# A minibinder meets a DUF2993 protein

An arginine stands out from one helix of the target, a DUF2993 domain-containing protein from Streptomyces, placing a positive charge beside a patch of leucines, valines and prolines. What should an 82-residue minibinder offer such a surface?

Target sequence: MTLPFGRRLVRGWRAWALGAVLLLGLGAAADRSAAVWLQKSIAEAFQEAQDLPSAPDVSVRGFPVLTQMASGTLDRIDVKADHIPGQGVRPVPVTRLDARLDHVTRSSDSGAAHADSARATAFLSYADLGTALGVDIGPGRDGRVAARATLPLVGEATASARIVVASGNSLAFRDVRVGGDLPDRLKDVVSGALDREIPLDGIPGGLRLTRLTTTSEGLSAELSGKDVTFRPDDRA

Starting binder: SFRESLKNEMDGIIDKLGDLLKKAGVDADPIVNQFPNEVEEFKEAFKQFEEVIANLEDDDPELKMRMLELLVKMWVLIKLLQ

Predicted complex (target, then binder):
Amino acid sequence: MTLPFGRRLVRGWRAWALGAVLLLGLGAAADRSAAVWLQKSIAEAFQEAQDLPSAPDVSVRGFPVLTQMASGTLDRIDVKADHIPGQGVRPVPVTRLDARLDHVTRSSDSGAAHADSARATAFLSYADLGTALGVDIGPGRDGRVAARATLPLVGEATASARIVVASGNSLAFRDVRVGGDLPDRLKDVVSGALDREIPLDGIPGGLRLTRLTTTSEGLSAELSGKDVTFRPDDRA
Amino acid sequence: SFRESLKNEMDGIIDKLGDLLKKAGVDADPIVNQFPNEVEEFKEAFKQFEEVIANLEDDDPELKMRMLELLVKMWVLIKLLQ
């Protein structure tokens, strides 16, 4: 029933080589299973922290993952999430989020995560923005964003602007143009309402808004940073 | 007189609106979280003011324009508080 001696036909260098390949294969399989578990655990933590309707796709890059777990540093994490709802009082929907985190560590005391560097792209469709804001939003000419609304007692108002990155992770409107069937005094009121910077809340410390691009379907925001901290209560 | 009473009510609304616009221009979340009843009262006041303007038969076009300017400012604030 046990025939361990039948393996004596392959001894010396060949037996050592076959044993090494088998151990490497078993190690790779165990590492793969640990990576899948870790990816699911991270995805569930993000889903719970951000109240997502579905878990994001998380990939832990690099090999072996078990040595990364033992050292306490993950080389690279990629996160993809869709249809992140605007929560709280100031909902800003995110249609798609793609993030890459490099050299991620976690404090056992606070549960905070730190990345040596991070990059993210957030896409906000005009359809999602328009639904959330209660106005008709779409592309304008020359890389502008255009909006249309019906004002009570006054009629239809239109506005277009370039949206740019301002200081302190904020957005600003430039070259604002107001139209529609409005007296000039009311156009001035609408234009003045757009003379402001909109700070983006909930951006992890160290992550900076670097570029904002308008597309035919929506806004694409790029963020990057070094020494980025993600705290468990930093969810907005 | 009706005109003097209306101006006093408008001044009161303008003062409250100015305070709320200043706070909303920075961050609207504290306003809605800390003052939910006041936000709902403001939305109701907006509806009442819209009806006053819609039913106005006054031949004073400068007063009507001032009222429309206030209405648009109130509308902007409501959009900022969404």

Every structure and outcome here is computed from a model, so each is a plausible prediction that no measurement has verified.

At the start, the binder's third helix supplies most of the interface. Its E62 and E69 form salt bridges with that arginine, target R185, while its M65, L71, V72, W75 and V76 meet the mostly nonpolar surface nearby. The second helix leans on target P152 and L153. Each mutant is made from, and compared with, the best design so far, called the template.

## M65->W and L80->D

Is binding impaired by M65->W with L80->D?

Result: Yes, it is predicted to be severely impaired. In the template's third helix, M65 lies against target P183, R185 and L186, and L80 against target R196. The mutant has no reliable placement. Tryptophan may be too bulky to replace a flexible methionine, or aspartate may weaken the helix, but the pair cannot be separated.

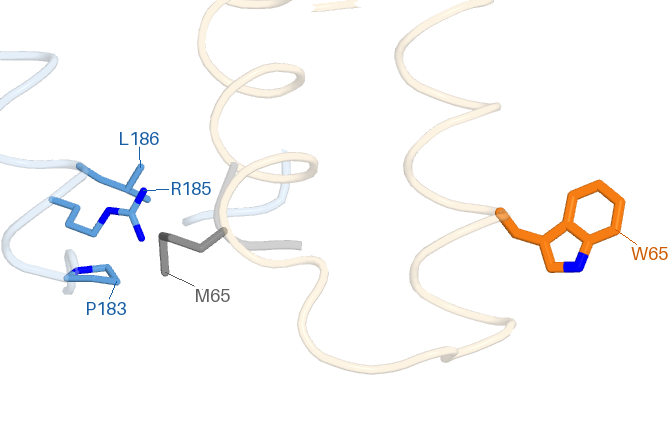
M65->W overlaid on the template's pose near target P183, R185 and L186, with the old side chain gray, the new one orange and target residues blue. Throughout, dashed lines are the polar contacts of just the one model drawn; some don't hold up in repeat predictions, and the text doesn't count them.

## F46->D, E50->P and W75->H

Is the F46->D, E50->P, W75->H mutant affinity-enhancing, affinity-reducing or neutral?

Result: Strongly affinity-reducing, by prediction. All three original residues touch target P152, and binder W75 also covers target A149 and L151. No dependable complex emerges. Two aromatic side chains become more polar while proline enters the second helix, so both packing and fold could suffer.

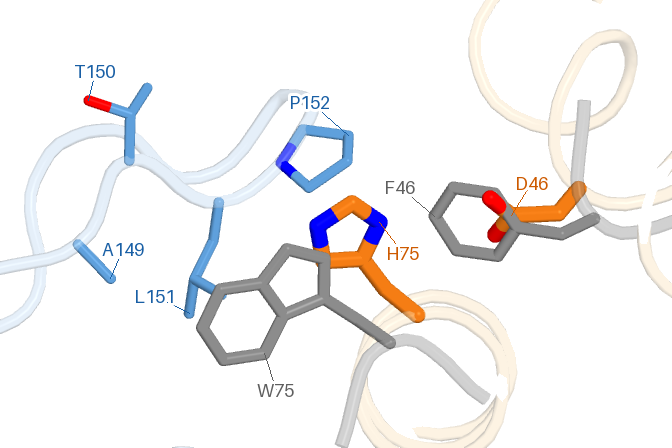
W75->H and F46->D beside target A149, T150, L151 and P152.

## D58->T and L71->T

Where does the D58->T, L71->T mutant stand relative to the template?

Result: Behind it in predicted binding. Binder D58 sits in a loop with no lasting target contact, while binder L71 rests on target P152 and L153. The mutant's placement is uncertain. The shorter threonine may give up packing that this template relies on, though the loop substitution could also be responsible.

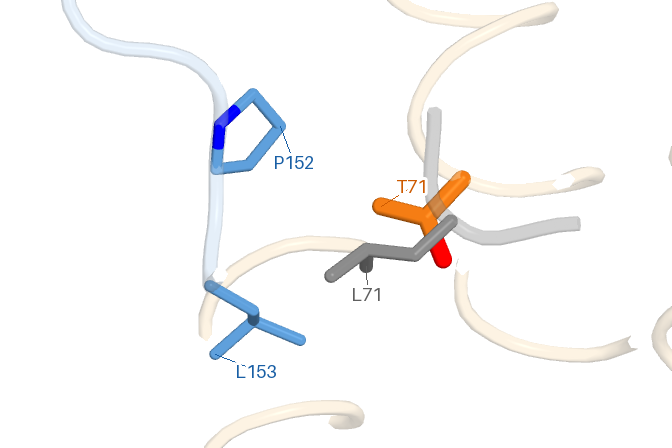
L71->T beside target P152 and L153.

## D11->R and K64->Y

Do D11->R and K64->Y make this a weaker binder?

Result: No, a stronger one in the model, and it becomes the template. Neither position, in the first and third helices respectively, holds a contact with the target before or after. The binder shifts, however: its M10 meets target L153, its I31 target V89, and its F35 target R90. Binder D29 and V32 leave target V89, and D29 also escapes the like charge of target D201. That relief may help, but the contacts do not explain how the substitutions cause the shift.

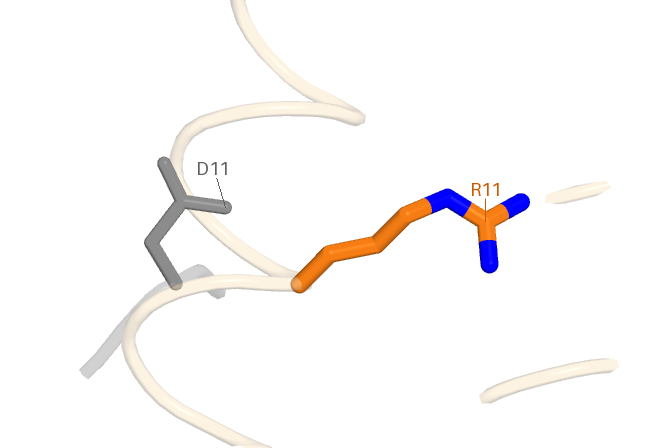
D11->R, with the old binder overlaid on the new pose and no target residue near enough to draw.

## E62->W, E69->W and V76->L

Is binding lost with E62->W, E69->W and V76->L?

Result: Yes, predicted binding declines sharply. Both binder glutamates pair with target R185, and binder V76 sits against target A193. The model cannot settle on a position for the mutant. Tryptophans cannot replace the salt bridges, which is a likely cost, and the longer leucine may add crowding.

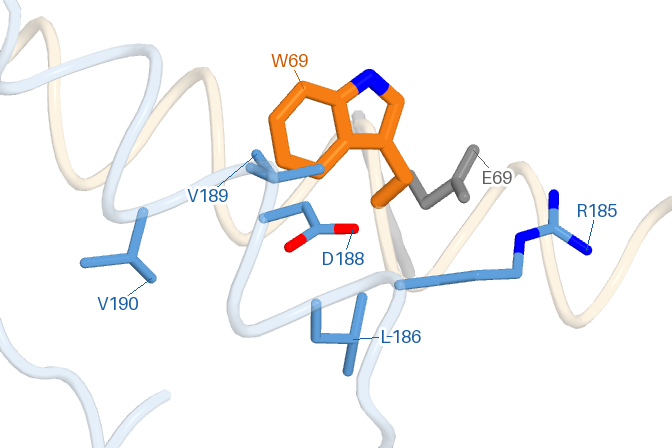
E69->W overlaid on the template's pose near target R185, L186, D188, V189 and V190.

## P30->L, V72->M and L80->Y

Good or bad for binding: P30->L, V72->M and L80->Y?

Result: Very bad, the model predicts. In this template, loop residue P30 touches target V89, V72 nestles among target L151, L186 and V189, and L80 meets target F173 and L194. All three side chains grow, and no trustworthy arrangement remains. Overfilling is a reasonable guess, though we cannot say where.

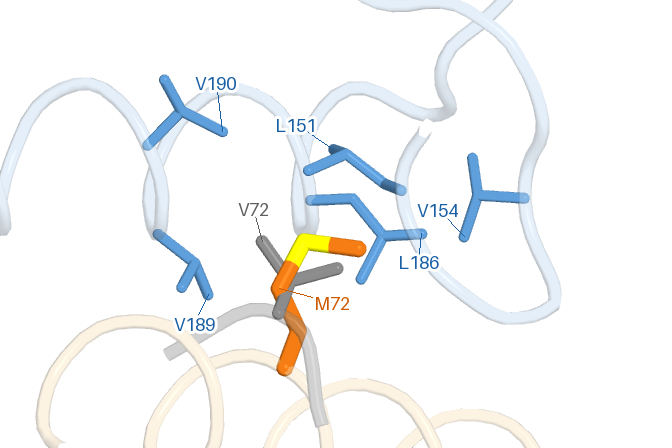
V72->M among target L151, V154, L186, V189 and V190.

## E9->A, L71->N and K79->R

Is binding impaired by E9->A, L71->N and K79->R?

Result: Yes, it is expected to be impaired. Binder E9 only grazes target L153, and alanine makes no lasting contact. Binder N71 trades nonpolar contact with target P152 and L153 for a hydrogen bond to the P152 backbone. Binder R79 keeps lysine's hydrogen bond to the backbone of target L133 but loses target V135, and binder V72 parts from target L186. The new hydrogen bond apparently fails to repay the lost packing.

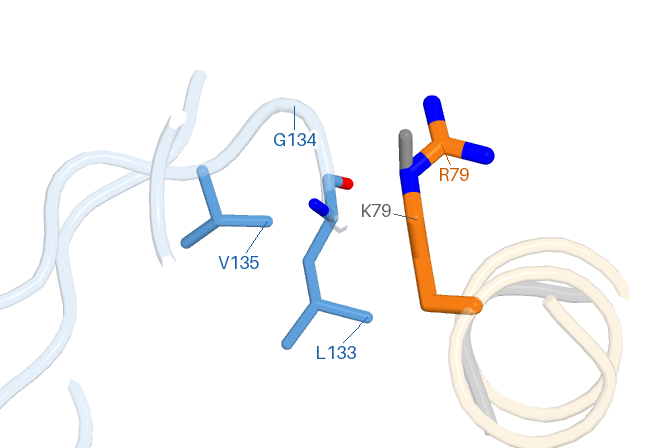
K79->R beside target L133, G134 and V135.

## E69->Q and L81->E

How would you classify E69->Q with L81->E: affinity-enhancing, affinity-reducing or neutral?

Result: Markedly affinity-reducing in the prediction. Binder E69 pairs with target R185 and lies along L186 and V189, whereas binder L81 merely brushes target V89 and R90. The mutant cannot be placed reliably. Glutamine keeps glutamate's size without its charge, which points toward the salt bridge, although a new charge at position 81 may also hurt.

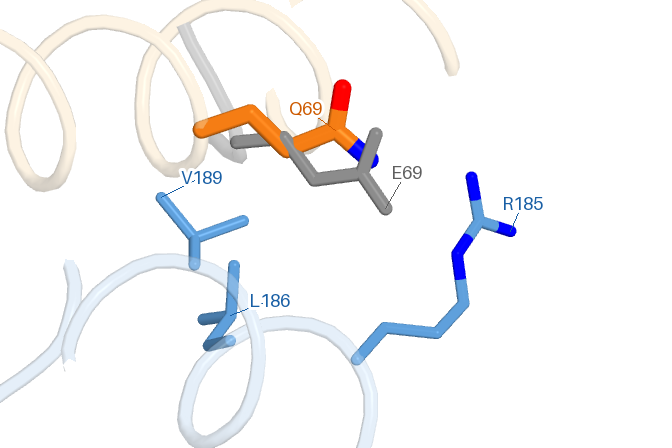
E69->Q overlaid on the template's pose near target R185, L186 and V189.

## E69->F, K79->E and Q82->Y

Can you tell me where the E69->F, K79->E, Q82->Y mutant stands against the template?

Result: Far behind in computed binding. The template's E69 pairs with target R185, its K79 bonds to the backbone of target L133, and its terminal Q82 uses its own backbone to bond to target R90. No convincing complex forms. Phenylalanine cannot make a salt bridge and glutamate cannot donate lysine's hydrogen bond, so either loss may matter.

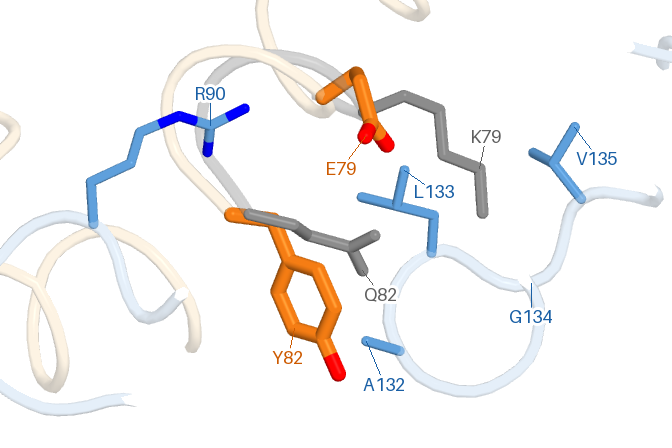
K79->E and Q82->Y overlaid on the template's pose near target R90, A132, L133, G134 and V135.

## K16->E and W75->F

Do K16->E and W75->F weaken the binder?

Result: No, predicted binding is about unchanged, and the template stays. Binder position 16 remains off the interface. Binder F75 keeps target A149 and L151 but gives up V135 and P152. Elsewhere, binder L6, V76 and L80 pick up target L153, V190 and R196 respectively, while binder V72 loses target L186. A smaller aromatic ring seems adequate, perhaps because gains offset losses.

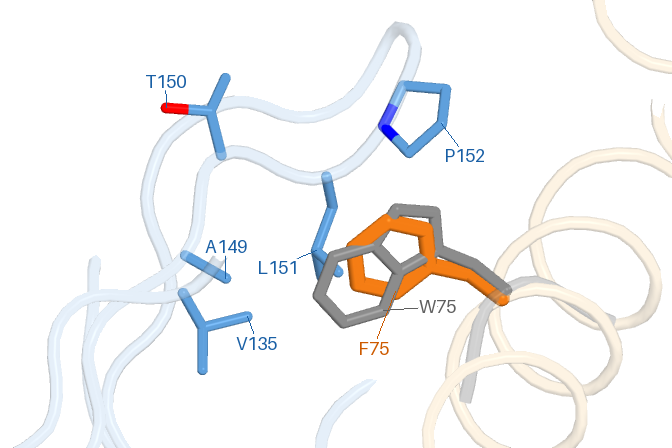
W75->F beside target V135, A149, T150, L151 and P152.

## M10->I, P30->E and V52->K

Is binding lost with M10->I, P30->E and V52->K?

Result: Yes, modelled binding falls steeply. Binder M10 touches target L153 and binder P30 touches target V89, while V52 in the second helix has no regular target partner. The mutant finds no clear docking position. Either contact could be disturbed, or lysine could upset the binder's own fold.

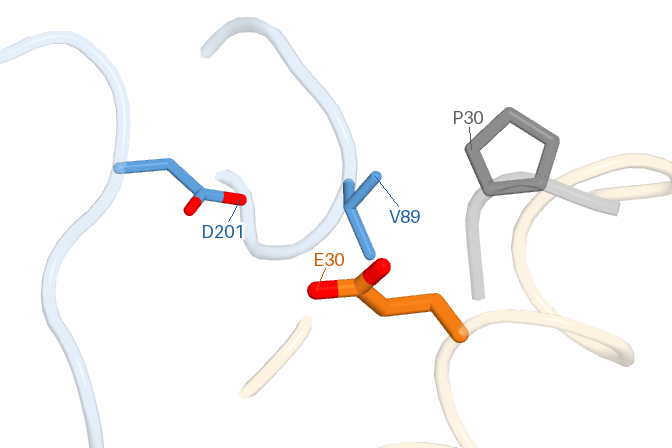
P30->E overlaid on the template's pose near target V89 and D201.

## D15->N, P30->E and I78->L

Good or bad for binding: D15->N, P30->E and I78->L?

Result: Neither, by prediction, so the template is kept. Binder E30 touches target V89 as proline does, and positions 15 and 78 stay off the interface. Binder V26 gains target V89, while binder M10 loses target L153. Since P30->E is tolerated here, suspicion for the previous mutant moves toward M10->I, V52->K or the combination.

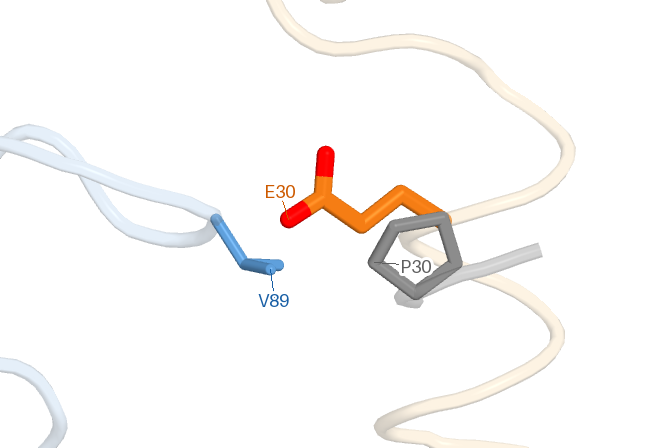
P30->E beside target V89.

## R3->K, M10->V and V26->T

Is binding impaired by R3->K, M10->V and V26->T?

Result: Not at all; predicted binding is enhanced, and all three are carried forward. Shortening M10 in the binder's first helix removes its contact with target L153. Position 3 in that helix and position 26 in a loop have no persistent target contact in either form. The contacts do not explain this gain.

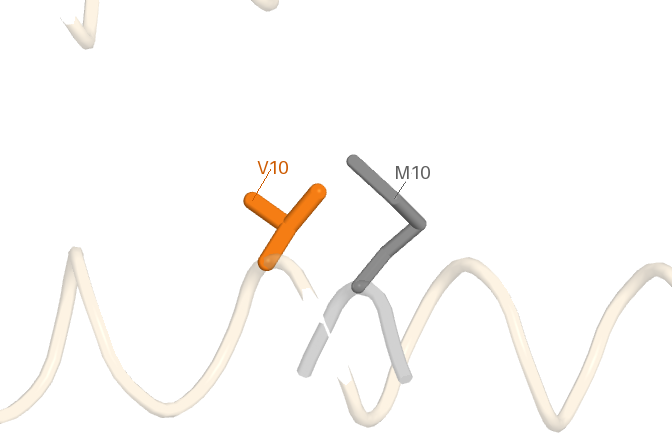
M10->V, with the old binder overlaid on the new pose and no target residue within drawing range.

## D15->N, F35->G and M67->A

Is the D15->N, F35->G, M67->A mutant affinity-enhancing, affinity-reducing or neutral?

Result: Affinity-enhancing in the model, making it the new template. Glycine removes the binder loop's F35 contacts with target V89 and P199, while helical positions 15 and 67 remain off the interface. Binder P30 and I31 also release target V89, and binder L68 leaves target L186. In exchange, the first helix brings F2 and S5 onto target L153, and E9 onto target P152. That trade may be favorable, but no single substitution can claim it.

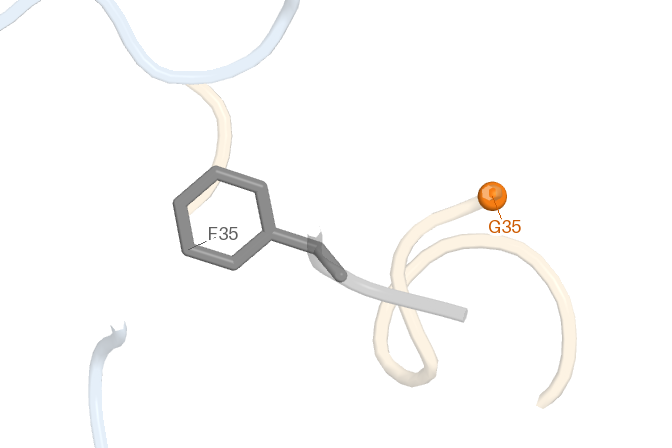
F35->G, with the old binder overlaid on the new pose and no target residue close enough to show.

## P36->G, L71->F and V76->E

Where does the P36->G, L71->F, V76->E mutant stand relative to the template?

Result: Far behind in predicted binding. The template's loop residue P36 meets target V89, its L71 meets target P152 and L153, and its V76 meets target A193. The mutant's position is unresolved. Burying glutamate against a nonpolar surface is probably costly, though the larger ring or a looser loop could contribute.

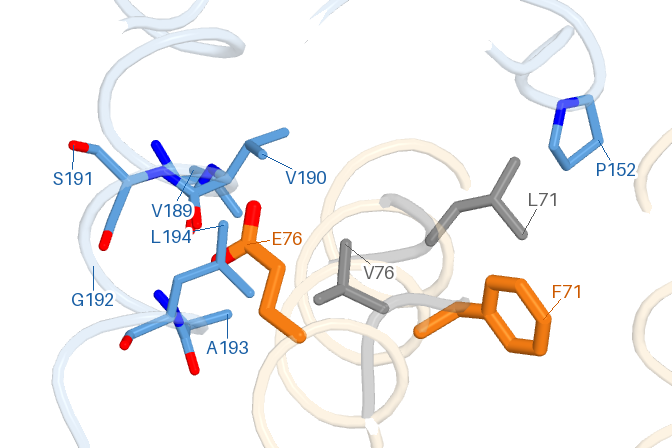
L71->F and V76->E overlaid on the template's pose near target P152, V189, V190, A193 and L194.

## F46->H and L71->T

Do F46->H and L71->T make this a weaker binder?

Result: No, it is predicted to be stronger, and both substitutions are kept. Binder position 46 has no stable target contact in this template or the mutant, and T71 gives up leucine's contacts with target P152 and L153. The binder shifts: its F2, S5 and L6 leave target L153, and F2 settles against target R196, I198 and P199. Recall that L71->T fares worse alongside D58->T in the starting design. Its effect may depend on its partner substitution and on whether the first helix can take up this position.

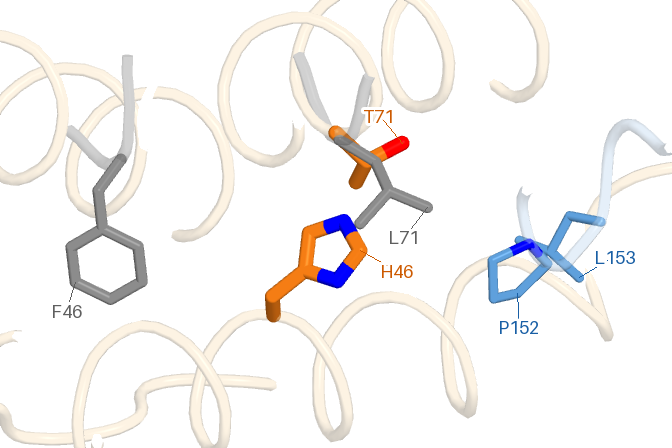
L71->T and F46->H with target P152 and L153.

## What does this target want?

That last mutant is the best design overall, with a confidently modelled interface and predicted binding far better than the start. It carries R3->K, M10->V, D11->R, D15->N, V26->T, F35->G, F46->H, K64->Y, M67->A and L71->T.

Final binder: SFKESLKNEVRGIINKLGDLLKKAGTDADPIVNQGPNEVEEFKEAHKQFEEVIANLEDDDPELYMRALELTVKMWVLIKLLQ

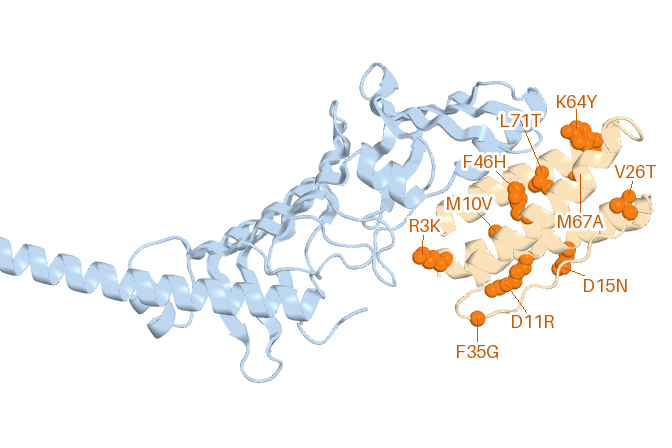
The whole final complex, with the target pale blue, the binder pale orange and side chains that differ from the start as orange spheres.

The predictions favor a third helix that combines charge with closely fitted nonpolar side chains. Binder E62 and E69 pair with target R185, and binder K79 donates a hydrogen bond to the backbone of target L133. Binder M65, L68, V72 and V76 cover target L151, L153, L186, A193 and L194, with binder K73 lying along target V189. Position 75 suits an aromatic ring over target A149 and L151, either tryptophan or phenylalanine.

On the flanks, the favored design rests its E50 and I53 on the target loop around L153. Its first helix sets nonpolar F2 and L6 against target R196, with binder E9 supplying a salt bridge.

The predictions disfavor mutants that remove the charge at binder position 69, reverse it at 79, enlarge 65, 72 or 76, put an acid at 76, or place proline in the second helix, although each warning comes from combined substitutions. They favor preserving those central contacts while varying the surrounding positions, including ones that never touch the target.